# Designing a helical minibinder against ribosomal protein bS16

The site on small ribosomal subunit protein bS16 posed a mixed chemical problem. Lysines and arginines lay among tyrosine, proline and leucine side chains, so a binder had to accommodate positive charge while covering scattered nonpolar surface.

Target sequence: MLKLRLTRLGDKKRPSYRIVAMEALSKRDGGAIAYLGNYFPLEDSKVVLKEEEILNYLKNGAQPTRTVKSILVKAGLWAKFEESKKK

Starting minibinder, 87 residues: SSKMKQLAFESLSKIMDKYMDRHDKEVKPEQDDQFDNVFSKMLDKFIKVAKIVMKEKDEKKAEKLLKKVNKEISKEFEKFFKKIKNQ

Folding the sequences together gives this model.
Amino acid sequence: MLKLRLTRLGDKKRPSYRIVAMEALSKRDGGAIAYLGNYFPLEDSKVVLKEEEILNYLKNGAQPTRTVKSILVKAGLWAKFEESKKK
Amino acid sequence: SSKMKQLAFESLSKIMDKYMDRHDKEVKPEQDDQFDNVFSKMLDKFIKVAKIVMKEKDEKKAEKLLKKVNKEISKEFEKFFKKIKNQ
């Protein structure tokens, strides 16, 4: 099962997270299949999203963690995914 | 200020990296949603305090706020890890 989750970037001076696709059983620091964006919680929750790739993973059954789903909802991408299912 | 922003950035990195590393070692795939629920709530809690810290002019007061929130976050994560040992 593929999951969309956050992984931590190692820059202590600018803490941010990557949004990645990975196998549910994979360890956090190895086994990411794709890098899908960035999240900067202390910079007004700024996000950079690879929207088309994320939509494709979601359509193919990838499961976002609650944290990632919350990011996608706030960015409007979850609504785009739900709309794409009506077609 | 730049100083307060740096304090908040380093504090977030320290607390969240600790428990993301522990997640990789101790959380089973079927427990991942429970972990993510705690992670999401604790990240939101930190972000709220960090906004206050970034506006604070007194460095000692900012450090107290960060220590207090990190103590609260640690308590909730340790409660979670104790709970999953019993599952």

All structures and binding effects described here were computed, and none was checked by experiment. The binder met the target through helices 1 and 2. Each trial mutated the incumbent, the best design so far, and was compared with it.

## Contacts along both helices

Trial 1 combined Met20 to Leu in helix 1 with Ile47 to Tyr in helix 2, and ranked far worse. Met20 had rested against target Thr7, Arg8 and Tyr17, and Ile47 against target Pro41. The variant had no reliable pose, leaving it unclear whether the shorter leucine, the bulkier tyrosine or both were responsible.

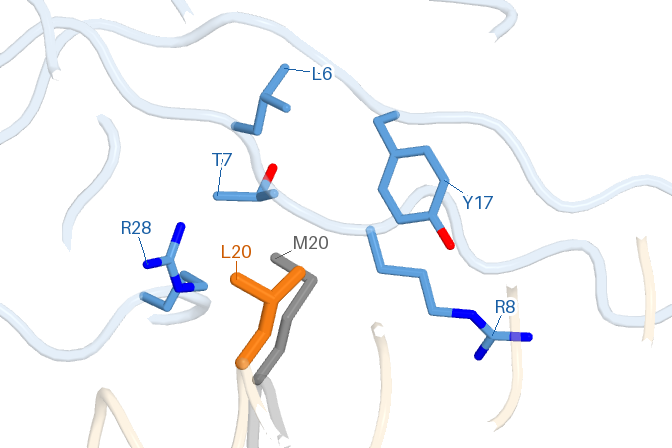
Met20 to Leu near target Thr7, Arg8 and Tyr17, with the old side chain gray, the new one orange and target residues blue. Dashes in these pictures mark polar contacts in a single prediction; only those that persist from model to model count as bonds in the text.

Trial 2, Asp36 to Arg in helix 2, underperformed badly in silico. The aspartate had sat against target Thr65, hydrogen bonding to Thr67 and the backbone of Arg66 and Thr67. A carboxylate suits backbone NH groups, whereas arginine is itself a donor and brings positive charge. That mismatch may explain why no dependable pose emerged.

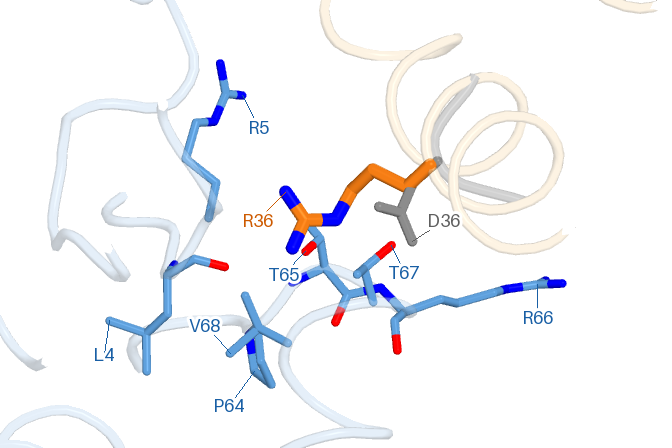
Asp36 to Arg, laid onto the earlier design's pose, beside target Thr65, Arg66 and Thr67.

With Phe9 to Tyr in helix 1, trial 3 ranked about level with the incumbent. The ring kept its contacts with target Arg14, Pro15, Leu42 and Glu43 and added a hydrogen bond to Glu43. It left target Lys13, however, and binder Leu12 lost target Pro15, possibly offsetting the gain.

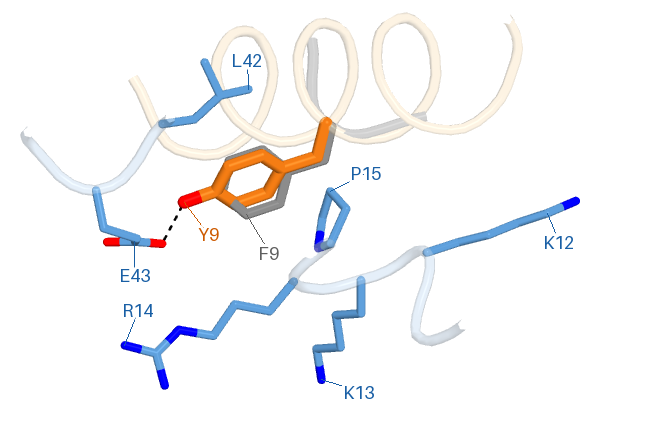
Phe9 to Tyr among target Lys13, Arg14, Pro15, Leu42 and Glu43.

Trial 4 changed Asp17 to Asn in helix 1, with little effect on predicted affinity. A salt bridge to target Arg8 gave way to a glancing contact, suggesting that this charge pair contributed little.

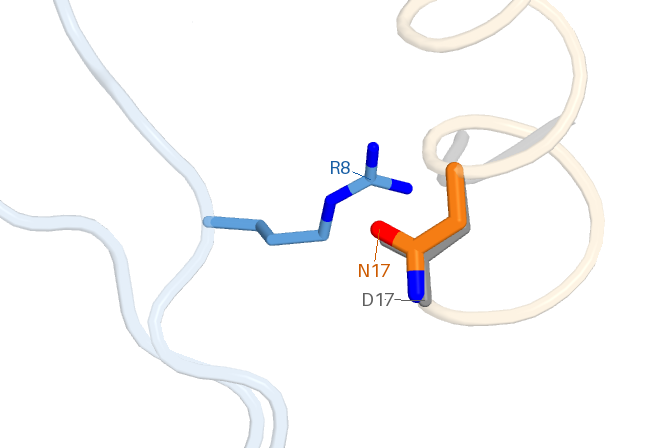
Asp17 to Asn beside target Arg8.

In trial 5, Glu10 to Ala in helix 1 and Asp36 to Tyr made the modelled interaction much weaker. No pose could be trusted. Glu10 had only grazed target Lys12, so the likelier cause was replacing the compact, hydrogen-bonded aspartate with a large ring, although the pairing left that unproven.

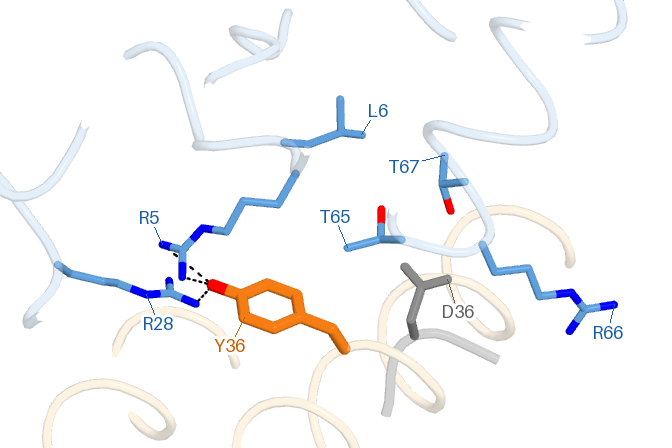
Asp36 to Tyr near target Thr65, Arg66 and Thr67.

## The helix 1 face and its surroundings

Glu10 to Arg, in trial 6, left the ranking essentially unchanged. The faint contact with target Lys12 disappeared, and the arginine found no lasting partner. Tolerance of a charge reversal suggested a peripheral position.

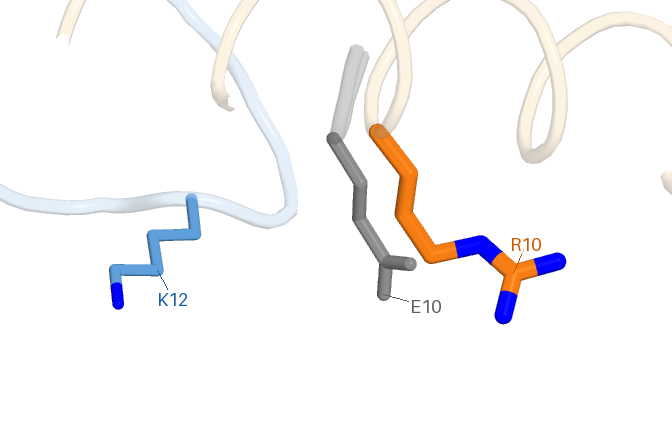
Glu10 to Arg near target Lys12.

Trial 7 paired Phe9 to Asp with Met54 to Trp in helix 2 and performed much like the incumbent in silico. Asp9 retained only target Pro15 from the ring's broad footprint, while Trp54 lay against target Leu42 as methionine had. Either the ring at position 9 was dispensable or tryptophan compensated for it.

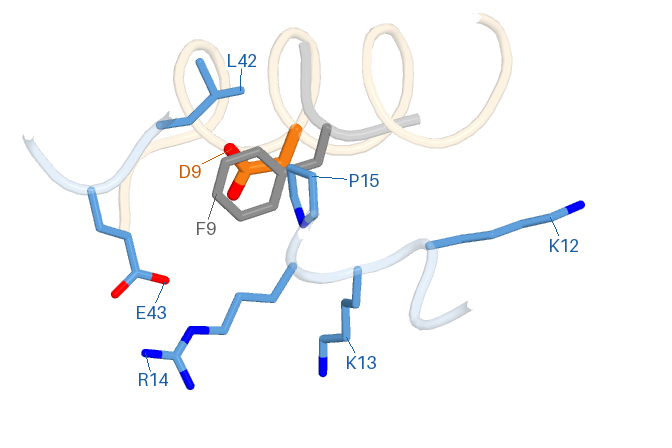
Phe9 to Asp near target Lys13, Arg14, Pro15, Leu42 and Glu43.

Trial 8 introduced Asp21 to Tyr and Asp24 to Asn in helix 1, and the modelled interaction stayed about as strong. Position 21 had no persistent target contact before or after. Asn24 touched target Asp29 without the former like-charge pairing, but binder Met20 lost target Arg8 and Tyr17, perhaps cancelling any benefit.

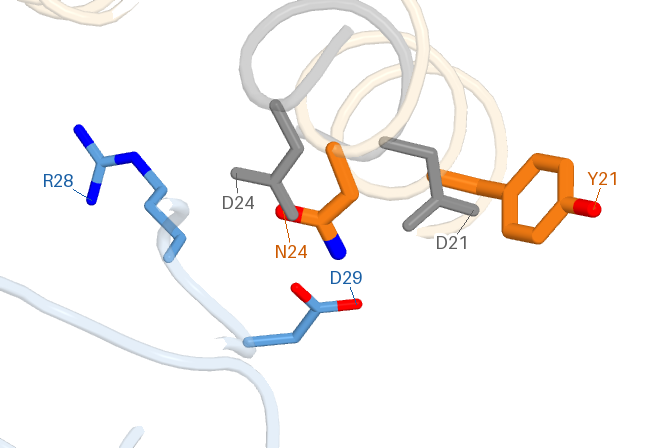
Asp24 to Asn and Asp21 to Tyr, shown with target Arg28 and Asp29.

Phe9 to Arg, in trial 9, was expected to leave affinity about the same. Arginine gave up target Lys13 and Arg14 but kept Pro15 and Leu42, and both it and binder Lys5 formed salt bridges with target Glu43. Position 9 appeared to accept varied chemistry without rewarding it.

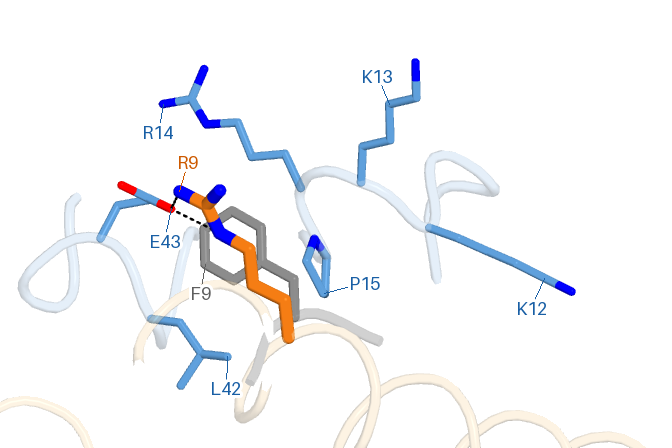
Phe9 to Arg near target Pro15, Leu42 and Glu43.

## Helix 2 and the nonpolar contacts

Trial 10, Asp36 to Val, ranked far worse. The model gave no credible pose. Valine is compact but its side chain cannot hydrogen bond, so bulk alone could not explain the sensitivity here. All the replacements had removed the carboxylate that engaged target Arg66 and Thr67.

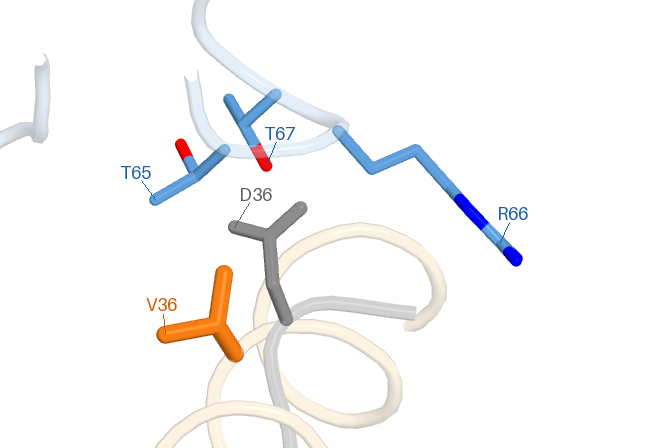
Asp36 to Val beside target Thr65, Arg66 and Thr67.

Trial 11 made Gln6 to Leu in helix 1 and Phe46 to Leu in helix 2, with no clear shift in rank. Position 6 still only brushed target Lys13, and the smaller Leu46 lost target Leu42. Binder Asn37 gained packing against target Arg66, while binder Met20, Phe39 and Leu43 lost contact with target Arg8, Tyr17 and Pro41, respectively. The contacts did not explain why these losses cost so little.

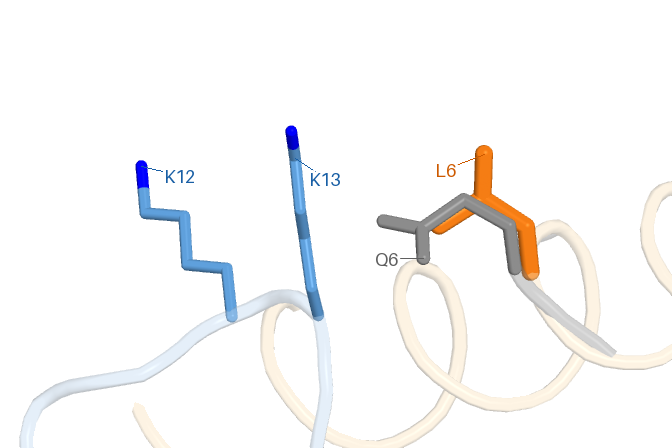
Gln6 to Leu near target Lys12 and Lys13.

Met16 to Phe in helix 1 and Ile47 to Pro, together in trial 12, underperformed in silico. Met16 had skimmed target Tyr17 and Ile47 had covered target Pro41, but the variant's pose was uncertain. Proline lacks the backbone NH that a helix needs and may have distorted helix 2, though the phenylalanine could also have contributed.

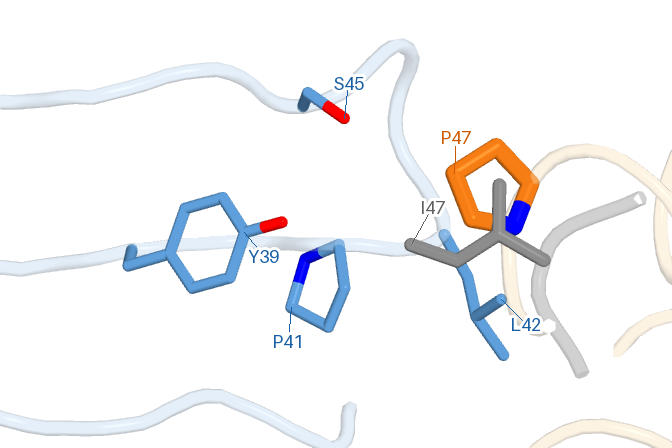
Ile47 to Pro, laid onto the earlier design's pose, near target Tyr39, Pro41 and Leu42.

Trial 13 combined Ala8 to Asn in helix 1 with Met20 to Gln and was expected to reduce affinity. Ala8 had lain just within reach of target Leu42, and Met20 against target Thr7, Arg8 and Tyr17. Polar amides may have suited these surfaces poorly, but without a reliable pose or separate variants, neither could be singled out.

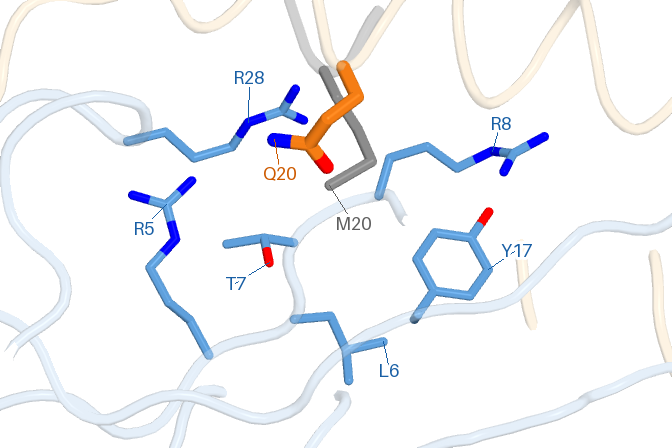
Met20 to Gln near target Thr7, Arg8 and Tyr17.

In trial 14, Phe39 to Met in helix 2 weakened the modelled interaction. Methionine kept contact with target Thr67 but lost target Tyr17. A broad, rigid ring apparently spanned these residues better than a flexible chain.

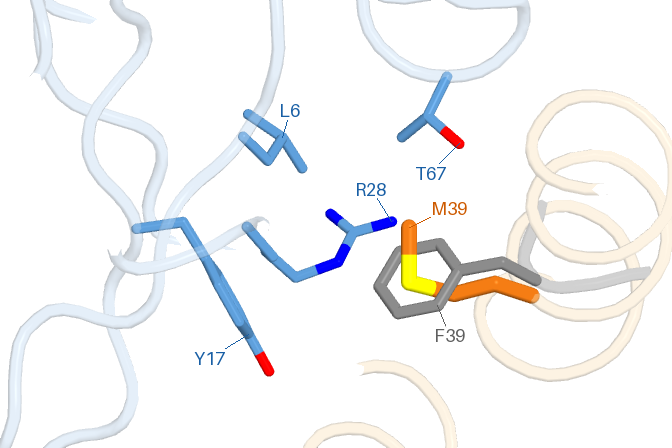
Phe39 to Met near target Tyr17 and Thr67.

## Around target Arg66

Trial 15, Ser40 to His in helix 2, outperformed the incumbent by a wide margin in silico. Serine had scarcely reached target Thr67, whereas histidine lay against both Arg66 and Thr67. Its polar ring probably filled unused space a helical turn from binder Asp36. This variant replaced the starting design as the incumbent.

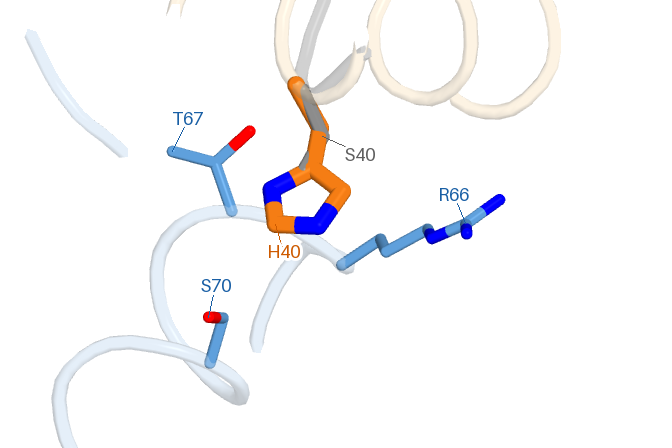
Ser40 to His beside target Arg66, Thr67 and Ser70.

Trial 16 changed Lys41 to Glu in helix 2 and ranked better. The lysine had placed positive charge near target Arg66, and glutamate turned that likely repulsion into a salt bridge. This apparently outweighed the packing lost between binder Asp24 and target Arg28, and between binder Met54 and target Leu42. Glu41 was carried forward with His40.

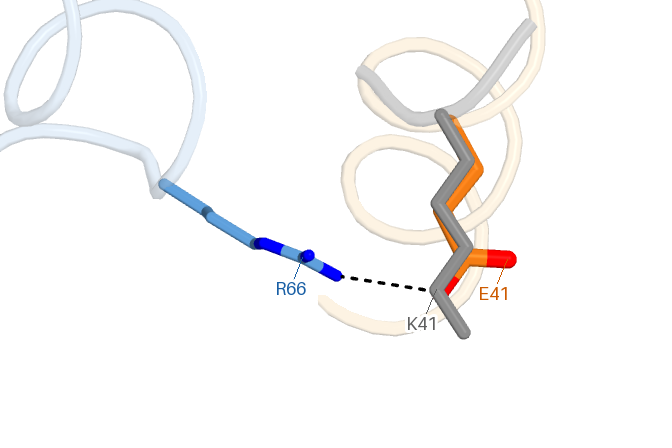
Lys41 to Glu beside target Arg66.

## Around target Tyr17

With Met20 to Phe in trial 17, the modelled interaction grew stronger. The ring kept target Arg8 and Tyr17 but lost Thr7. Binder Asp24 gained a salt bridge to target Arg28, while binder Asp32 lost one to target Lys3. A flat aromatic face may have fitted the arginine and tyrosine better than methionine, and neither leucine nor glutamine had offered one. Phe20 joined the incumbent.

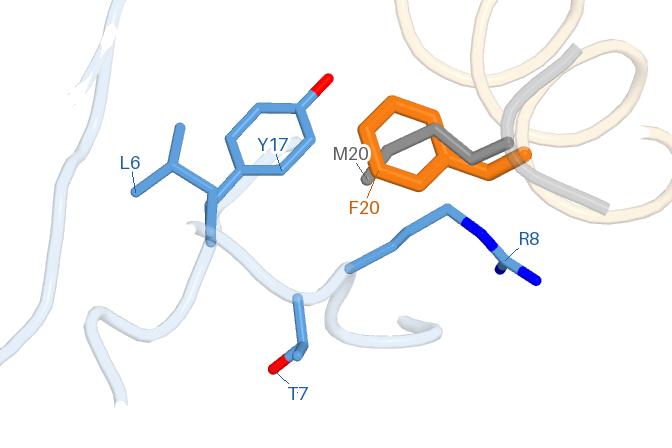
Met20 to Phe near target Leu6, Thr7, Arg8 and Tyr17.

Trial 18 paired Leu12 to Tyr in helix 1 with Lys28 to Ser in the connecting loop and was expected to enhance affinity. Tyr12 kept target Pro15 and Leu42, added Pro41 and Tyr17, and hydrogen bonded to Tyr17. Binder Phe20 gained target Leu6 and Thr7, while binder Phe9, Ser13 and Phe39 lost packing against target Lys13, Lys12 and Leu6, respectively. Position 28 had no stable target contact in either form, making tyrosine the likelier contributor, though it was never tested alone. Both mutations were kept.

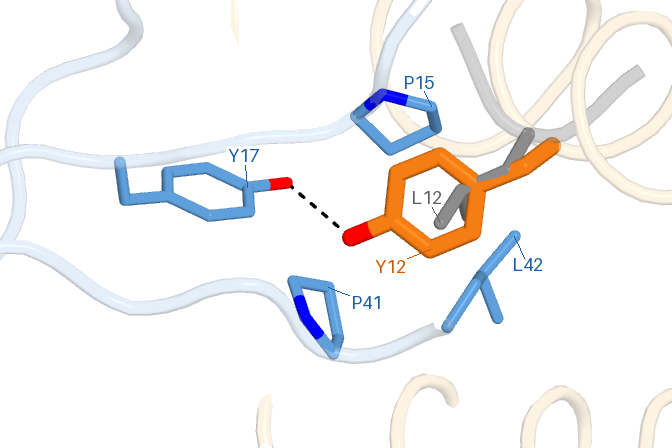
Leu12 to Tyr among target Pro15, Tyr17, Pro41 and Leu42.

## What the target wants from a binder

The best design overall carried Tyr12, Phe20, Ser28, His40 and Glu41. It ranked far better than the start, and its interface was predicted with confidence.

Final sequence: SSKMKQLAFESYSKIMDKYFDRHDKEVSPEQDDQFDNVFHEMLDKFIKVAKIVMKEKDEKKAEKLLKKVNKEISKEFEKFFKKIKNQ

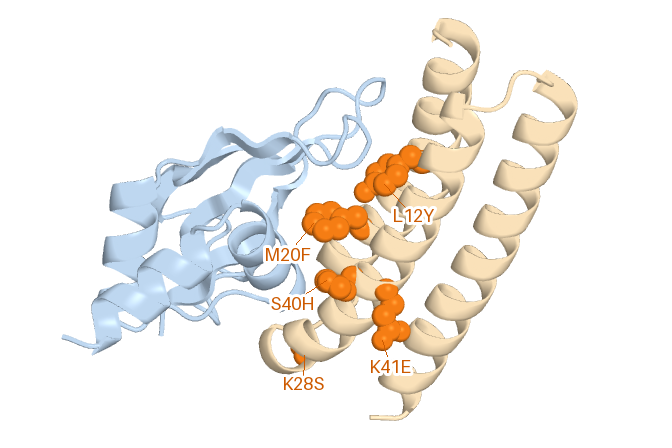
The final complex, with the target pale blue, the binder pale orange and side chains that differ from the start as orange spheres.

The predictions favored a compact carboxylate at binder position 36, hydrogen bonded to the start of the target helix at Arg66 and Thr67. Beside it, they favored histidine at 40, which in the final model also hydrogen bonded to target Ser70, and an acid at 41 facing target Arg66. Around target Tyr17 they favored aromatic rings: phenylalanine at 20 and 39 and, less certainly, tyrosine at 12.

Binder Asp32 and Asp33 paired with target Arg5 and Lys3, and binder Leu43 and Ile47 covered target Pro41, but none was tested alone. Binder positions 9, 10 and 17 tolerated the changes tried, so a polar contact gained or lost did not always matter.

The models argued against replacing Asp36, trading the ring at 39 for methionine, or leaving positive charge at 41. On weaker evidence from paired mutations, they also discouraged leucine or glutamine at 20 and tyrosine or proline at 47.